The target was diadenosine tetraphosphate (Ap4A) hydrolase.

Target sequence: MSRCIFCDIKDNPDNIVVQNELAFAIYDKHPVSKGHILVIPKRHFDSFFEATEEEIVRLYQLINECKKIIDEQFKPSGYNVGVNVGYDAGQTVFHLHIHLIPRYKGDTTHPIGSGIRHIKD

Starting binder sequence: EIEVTIDPKRKIPGAMFDEDGNVIDDTFQRYAEKNPDFVRATITKAQAKALVKNPLIITADDGKTYEVRVPKHY

Folding the sequences together gives this model.
Amino acid sequence: MSRCIFCDIKDNPDNIVVQNELAFAIYDKHPVSKGHILVIPKRHFDSFFEATEEEIVRLYQLINECKKIIDEQFKPSGYNVGVNVGYDAGQTVFHLHIHLIPRYKGDTTHPIGSGIRHIKD
Amino acid sequence: EIEVTIDPKRKIPGAMFDEDGNVIDDTFQRYAEKNPDFVRATITKAQAKALVKNPLIITADDGKTYEVRVPKHY
């Protein structure tokens, strides 16, 4: 019997922060930063590029809802938003999940920060 | 007994386990079964429980041993 950790969470909503008709959000169990959220489609598919336009709209709406929650609770100064698509990009759960990572003043020692250009070594 | 796929390059199993050794995700394993570089192994539930906490050396179906660790991040 196949198992997907995100499909199981969808069906057992105790950990769900917010949801809408096509998407749900949870806090990452191993967060990069305080308030790190995963925004996840309810339908099981692996890749951002397989999402329907309606799913993209609903995922984006949920990301904005989560940002408001994180802004109020943690008051970050910025965000990284991203996806790992495929094995070589570091995907280890093959059900699409969009990372919403809050950033805080002084949370990195990298001279130009830890932006998207730094995801490769 | 639990059938798993091992990624020998990244030293991870294709499945994730809860504290009791039950499989909670095998989406990577199903992806990995399409790749001939990945190896099959059978592990006990006790080994699955131990993997949650520590890396293990596992004897795979090819007769070779592999050190594996469950990934912490999604």

All structures were predicted, and each effect came from comparing computed interfaces rather than from measurement.

The first variant of the binder, p.Asp26Ser/p.Arg30Pro, was predicted to destabilize the complex greatly relative to the starting design, which remained the current lead. The binder's loop residue Asp26 had rested against target Ser2 and Arg3 and hydrogen-bonded to the Arg3 backbone, while Arg30, in its first helix, had touched target Ser2. The variant could not be placed reliably. Proline lacks a backbone amide hydrogen and may have disturbed the helix, although this pairing did not separate the mutations.

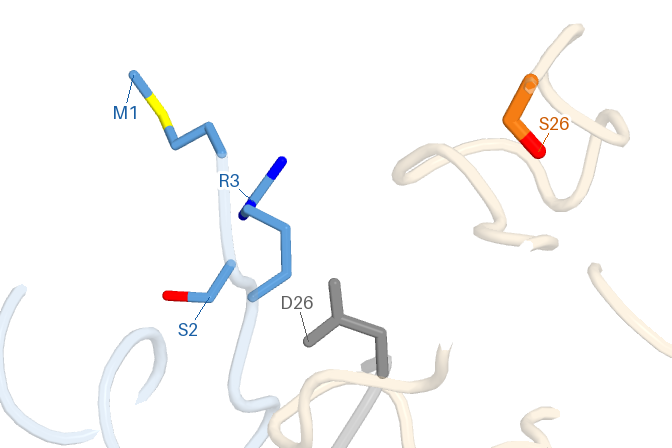
Close-up of p.Asp26Ser overlaid on the earlier design's pose, with the old side chain gray, the new one orange and target Met1, Ser2 and Arg3 blue. Here and below, any dashes link polar atoms that lie close in one sampled model; the discussion ignores those that don't recur across predictions.

With p.Ile24Leu/p.Asp25Glu, the design became a much poorer predicted binder. Both original loop residues had hydrogen-bonded to the backbone of target Ile5, and binder Asp25 had also packed against that residue. Although both mutations were conservative, no dependable binding geometry emerged, suggesting that this loop was sensitive to side-chain length or branching.

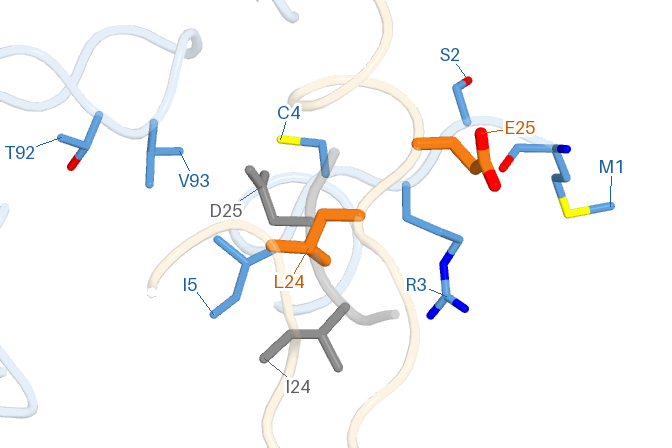
Mutations p.Ile24Leu/p.Asp25Glu overlaid on the earlier design's pose, near target Arg3, Cys4, Ile5 and Val93.

Variant p.Asp26Ser/p.Tyr74Thr was predicted to be neutral and was not kept. Binder Ser26 preserved the hydrogen bonds to target Arg3 and added one to the Met1 backbone. The binder's terminal Tyr74 had lain against target Ile5, Phe6, Leu38, Val93 and His97, whereas the smaller threonine hydrogen-bonded to target Asp28 instead. Backbone bonds from binder Lys72 and His73 to target His30 and Thr92 also disappeared. Either the tail contributed less than its contacts implied, or the new bonds compensated. The tolerance of Ser26 here pointed to Pro30 as the earlier liability.

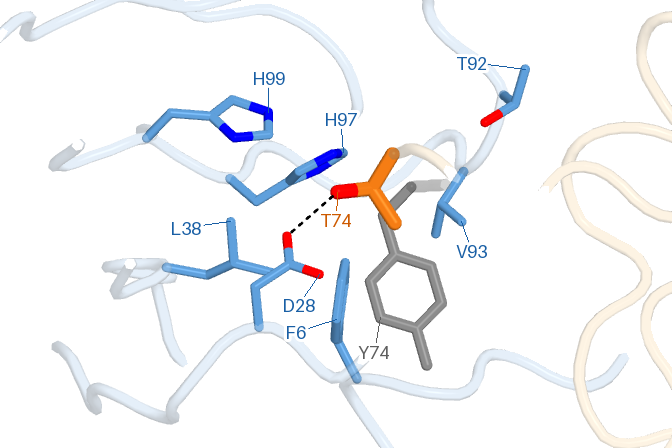
Mutation p.Tyr74Thr among target Phe6, Asp28, Leu38, Val93 and His97.

The calculation strongly disfavored p.Asp7Thr/p.Thr27Phe. Asp7, on the binder's first strand, had hydrogen-bonded to and leaned on target Tyr87. Thr27, in the binder's first helix, had fitted against target Cys4 and Phe94 while bonding to the Phe94 backbone. Phenylalanine offered no hydroxyl and may have been too bulky there, but the modelled complex was too uncertain to show which mutation mattered.

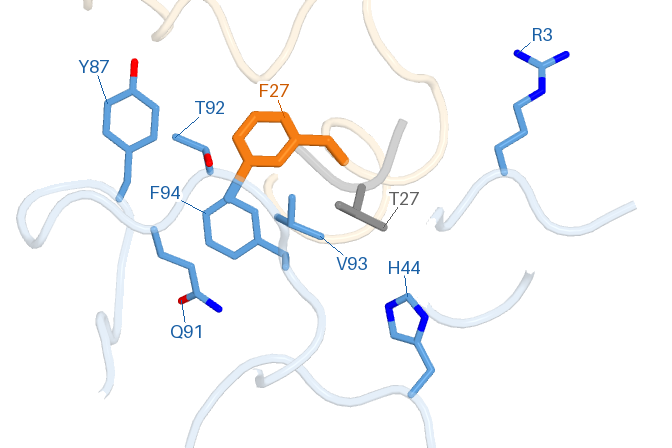
Mutation p.Thr27Phe with target Arg3, His44, Tyr87 and Phe94.

Variant p.Asp26Asn/p.Asn54Gly was predicted to stabilize the complex and became the current lead. Binder Asn26 retained the hydrogen bonds to target Arg3 and added one to the Met1 backbone, plausibly because an amide can donate a hydrogen bond where a carboxylate cannot. Binder Arg10 exchanged a bond to the backbone of target Tyr87 for one to that of Gln91. Binder loop position 54 had no persistent target contact before or after, but glycine could have eased the loop's conformation, so the gain belonged to the pair.

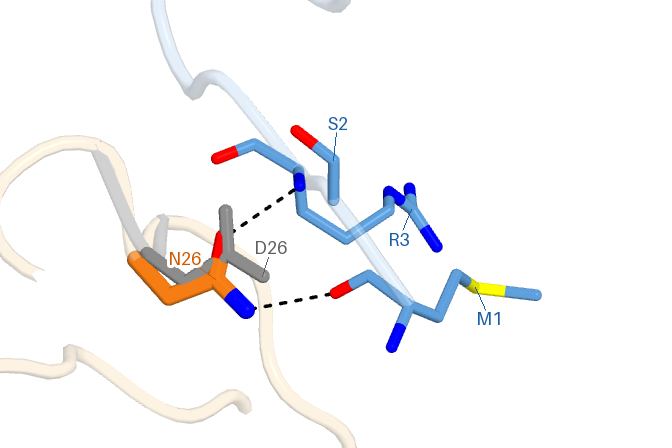
Mutation p.Asp26Asn beside target Met1, Ser2 and Arg3.

On this new background, the predicted effect of p.Val23Phe/p.Asn26Glu was strongly negative. Binder Val23 had packed against target Arg3, whereas phenylalanine at that loop position made a backbone hydrogen bond to it. Binder Glu26 still bonded to target Arg3 but no longer to Met1, and binder Arg10 lost its bond to target Gln91. The longer acid may have fitted the target's N-terminus poorly, though the lost valine packing could also have contributed.

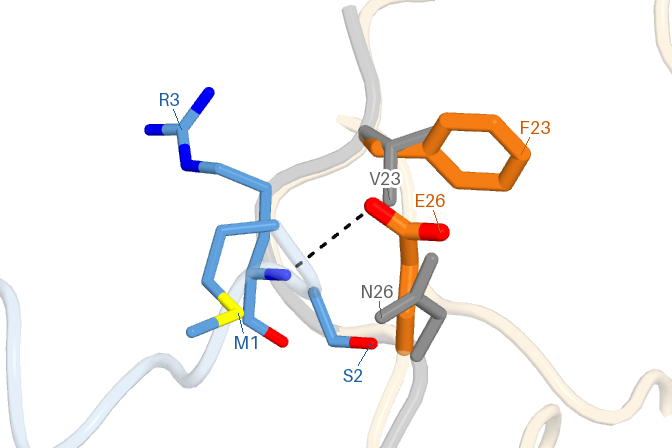
Mutations p.Val23Phe/p.Asn26Glu alongside target Met1, Ser2 and Arg3.

The pair p.Asp7Glu/p.Phe38Glu was predicted to be highly deleterious. Binder Glu7 reproduced the hydrogen bond and packing that aspartate had made with target Tyr87. Binder Phe38 had met the same tyrosine from a loop, but Glu38 made no lasting contact with the target. Replacing an aromatic partner of that ring with a charged group seemed the likelier cause, and new packing of binder Met16 against target Thr92 did not make up the difference.

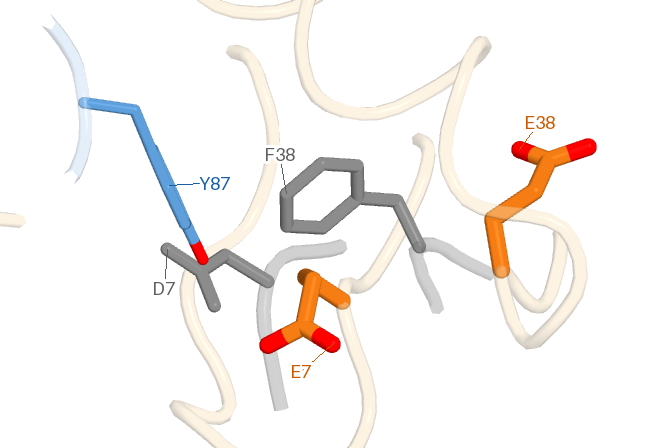
Mutations p.Asp7Glu/p.Phe38Glu around target Tyr87.

Introducing p.Asp25His/p.Lys72Arg gave a far poorer predicted binder. In the current lead, Asp25 bonded to the backbone of target Ile5 and sat against Ile5 and Val93, while Lys72 in the tail touched target His30 and bonded to it through its own main chain. The variant had no trustworthy placement. Since arginine could in principle have preserved a main-chain bond, the ring introduced at position 25 was the stronger suspect.

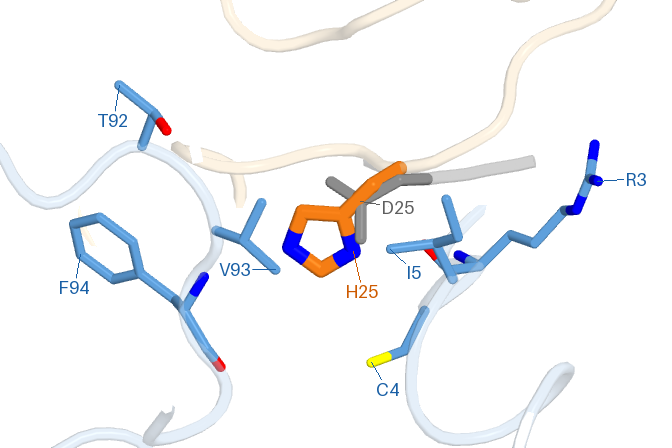
Mutation p.Asp25His near target Cys4, Ile5, Val93 and Phe94.

Variant p.Asn26Gln/p.Tyr31Ala was heavily disfavored by the calculation. Binder Gln26 kept the amide chemistry and the bonds to target Arg3 but lost the bond to Met1, suggesting that reach mattered as well as the ability to donate. In the binder's helix, Tyr31 had spanned target Tyr87 and Phe94, whereas alanine reached only Phe94. Either loss could have accounted for the decline.

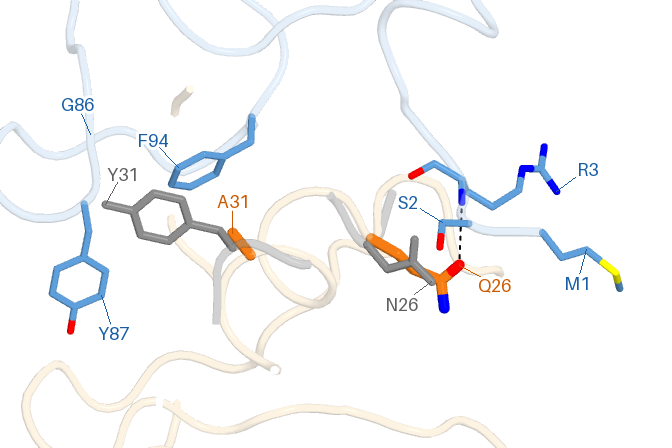
Mutations p.Asn26Gln/p.Tyr31Ala with target Met1, Arg3, Tyr87 and Phe94.

For p.Asp7Pro/p.Phe28Trp, the predicted effect was negative. Binder Pro7 still touched target Tyr87 but no longer hydrogen-bonded to it, and proline generally suits a strand poorly. Trp28 in the binder's helix contacted target Tyr87 and Phe94 just as phenylalanine had, so the larger ring found no additional partner. Binder Arg10 also lost its bond to target Gln91, and binder Lys72 its packing against target His30.

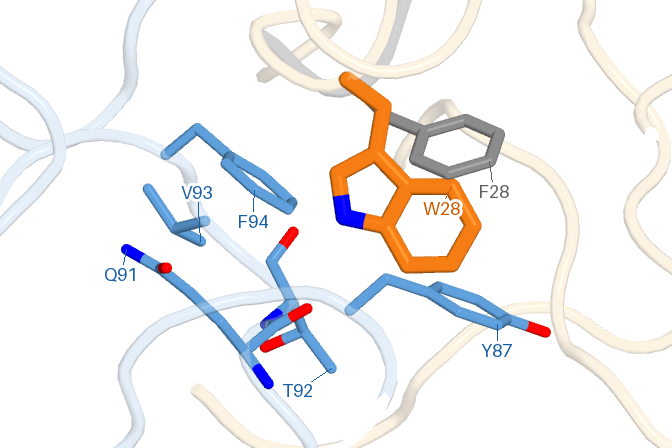
Mutation p.Phe28Trp near target Tyr87, Gln91, Thr92 and Phe94.

The combination p.Arg10Glu/p.Asp25Glu was predicted to destabilize the complex severely. The binder's loop residue Arg10 had lain against target Tyr87 and bonded to the Gln91 backbone, while binder Asp25 had engaged target Ile5 and Val93. The new contacts could not be assigned with confidence. Charge reversal near target Asp88 may have been repulsive, but Glu25 had now appeared in two variants without a reliable pose, which also implicated the longer acid.

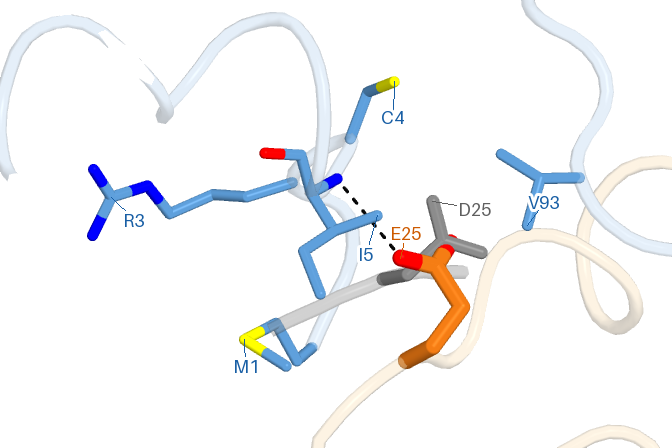
Mutation p.Asp25Glu beside target Arg3, Cys4, Ile5 and Val93.

Variant p.Val23Arg/p.Ile24Val was a poorer predicted binder than the current lead. Binder Arg23 only grazed target Arg3, possibly because the like charges repelled, and binder Val24 lacked the main-chain hydrogen bond that isoleucine had made with target Ile5. Elsewhere, binder Arg10 traded its bond to target Gln91 for a salt bridge with Asp88, which apparently did not offset the loop's looser hold.

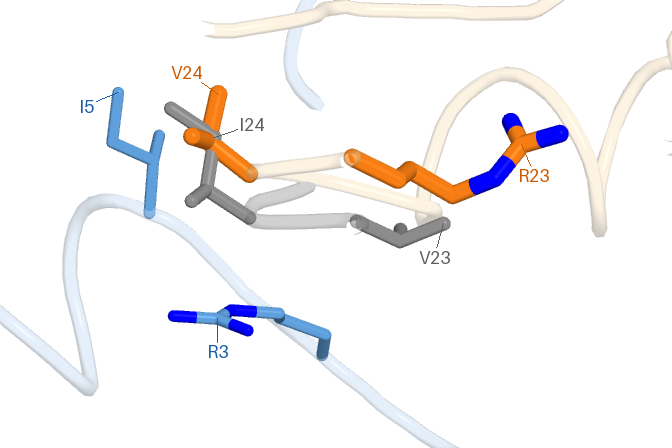
Mutations p.Val23Arg/p.Ile24Val next to target Arg3 and Ile5.

The helix mutations p.Thr27Met/p.Tyr31Trp were predicted to be deleterious. Binder Met27 kept contact with target Cys4 and extended to Arg3 and His44, but gave up both the packing and the hydrogen bond with Phe94. Binder Trp31 still covered target Tyr87 and Phe94. The loss of threonine's short, polar side chain was therefore the more evident explanation, although the tryptophan was not tested alone.

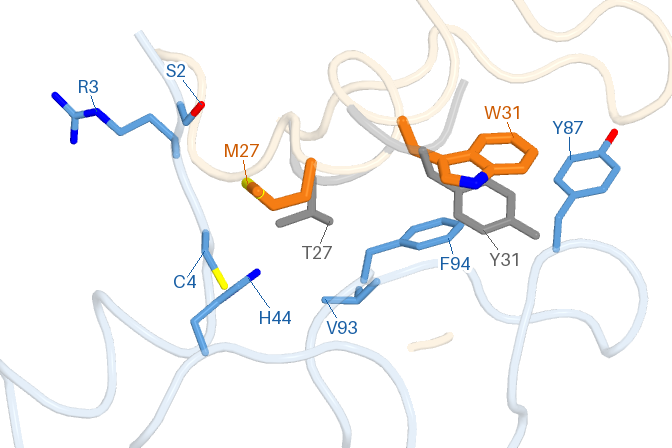
Mutations p.Thr27Met/p.Tyr31Trp among target Arg3, Cys4, His44, Tyr87 and Phe94.

Variant p.Arg10Met/p.Ile24Val was disfavored by the calculation. Binder Met10 made only glancing contact with target Tyr87 and, lacking arginine's donor groups, no bond to Gln91. This time binder Val24 preserved the main-chain bond to target Ile5, so valine did not necessarily break it. That left position 10 as the likelier cause, though the binder's tail also lost packing against target His30 and a hydrogen bond to His97.

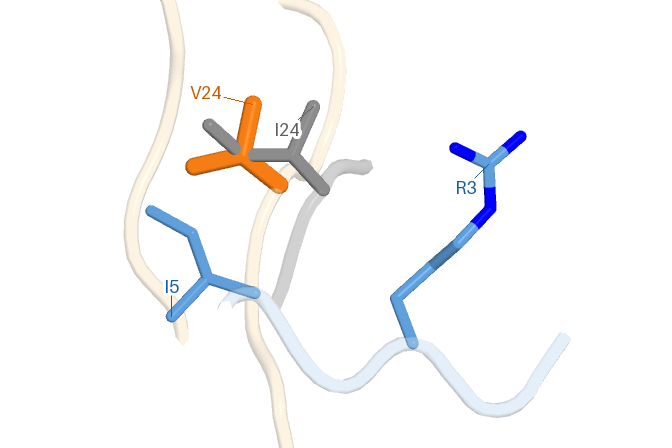
Mutation p.Ile24Val with target Arg3 and Ile5.

Variant p.Asn26Asp/p.Tyr31Phe was predicted to destabilize the complex. Restoring the binder's original aspartate removed the bond to the target Met1 backbone while leaving those to Arg3. Binder Phe31 retained the packing against target Tyr87 and Phe94. This was consistent with a useful role for the Asn26 amide, although a cost from removing the tyrosine hydroxyl could not be excluded.

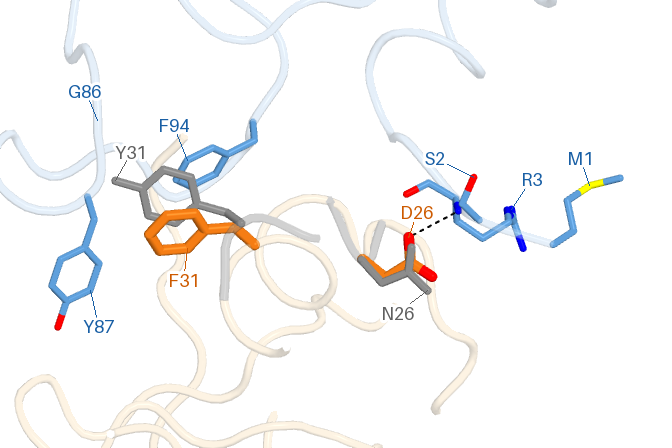
Mutations p.Asn26Asp/p.Tyr31Phe near target Met1, Arg3, Tyr87 and Phe94.

With p.Asp7Trp/p.Thr27Met, the predicted effect was sharply negative. Both mutations replaced short polar side chains of the binder with larger hydrophobic ones, removing the groups that had bonded to target Tyr87 and the Phe94 backbone. The variant's position on the target was too uncertain to interpret. Met27 had still allowed a defined complex when paired with Trp31, so the bulk of Trp7 may have caused the further disruption.

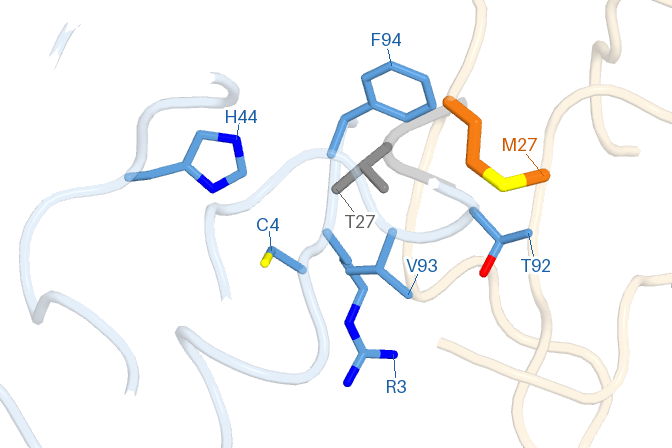
Mutation p.Thr27Met with target Arg3, Cys4, His44 and Phe94.

The pair p.Pro13Leu/p.Phe28Ala was predicted to be beneficial and joined Asn26 and Gly54 in the current lead. Binder Ala28 kept contact with target Phe94 but no longer reached Tyr87. Binder Arg10 formed a salt bridge with target Asp88 in place of its Gln91 bond, binder Asn26 settled against target Ser2, and binder Tyr74 lost its bond to target His97. Position 13, on the binder's second strand, had no sustained target contact in either form. The contacts did not clearly explain the gain; removing proline may have regularized the strand, or alanine may have relieved crowding.

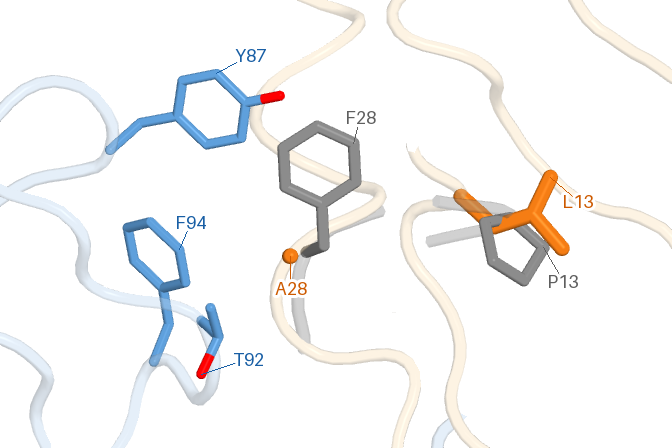
Mutations p.Pro13Leu/p.Phe28Ala with target Tyr87, Thr92 and Phe94.

Variant p.Ala28Gly/p.Ile57Thr was predicted to be neutral, leaving the current lead in place. Binder Gly28 only brushed target Thr92 and Phe94, whereas alanine had rested on Phe94. Position 57, on the binder's fourth strand, had no lasting contact with the target before or after. The alanine methyl group therefore seemed to contribute little.

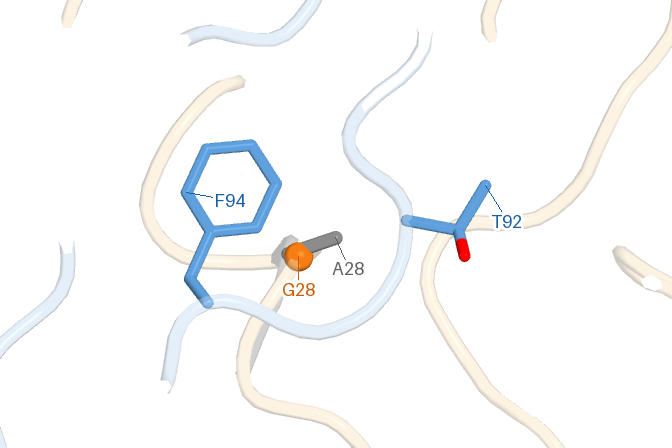
Mutation p.Ala28Gly beside target Thr92 and Phe94.

The combination p.Glu3Thr/p.Ala28Gly was neither favored nor disfavored by the calculation and was not kept. Binder position 3, on the first strand, did not engage the target consistently in either form. Binder Gly28 again skimmed target Thr92 and Phe94, while binder Asn26 gained packing against target Arg3. This supported the inference that position 28 needed little side chain.

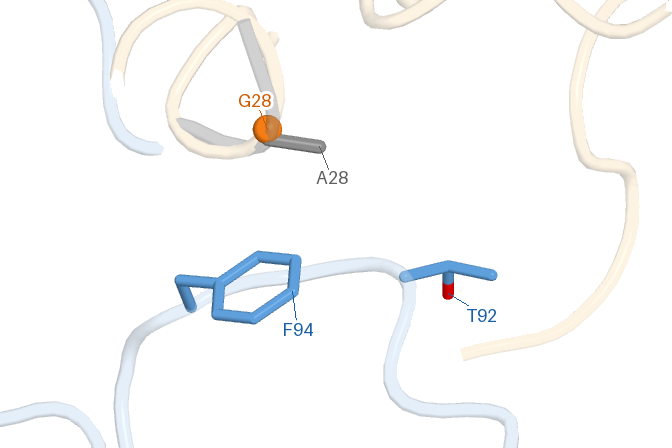
Mutation p.Ala28Gly near target Thr92 and Phe94.

The best design overall carried p.Pro13Leu/p.Asp26Asn/p.Phe28Ala/p.Asn54Gly. It was a far better predicted binder than the starting design, and its interface was modelled with confidence.

Final binder sequence: EIEVTIDPKRKILGAMFDEDGNVIDNTAQRYAEKNPDFVRATITKAQAKALVKGPLIITADDGKTYEVRVPKHY

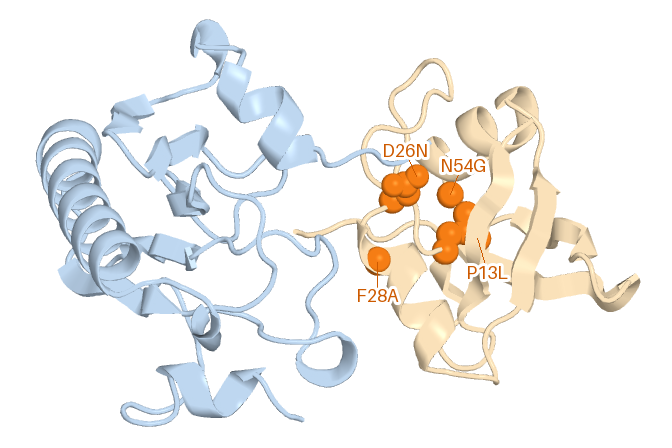
The whole final complex, with the target pale blue, the binder pale orange and the side chains that differ from the start as orange spheres.

Taken together, the predictions favored a binder that followed the target's N-terminal backbone with short polar side chains. Binder Asp25 bonded to target Ile5 and binder Asn26 to target Met1 and Arg3, while binder Thr27 bridged target Cys4 and Phe94. Every variant with a longer or bulkier residue at these positions was disfavored, as were those replacing the adjoining branched hydrophobic residues, Val23 and Ile24.

Around target Tyr87, the predictions favored a small hydrogen-bonding acid at binder position 7, arginine at 10 within reach of target Asp88, and aromatic rings at 31 and 38, specifically tyrosine and phenylalanine. Alanine or glycine sufficed at binder position 28. Binder Tyr74 covered a hydrophobic patch of the target but appeared replaceable, at least alongside Ser26. The calculations argued against acids at binder positions 10 and 38, arginine at 23 and proline at 7 or 30. Because all mutations came in pairs, each of these single-position preferences remained an inference.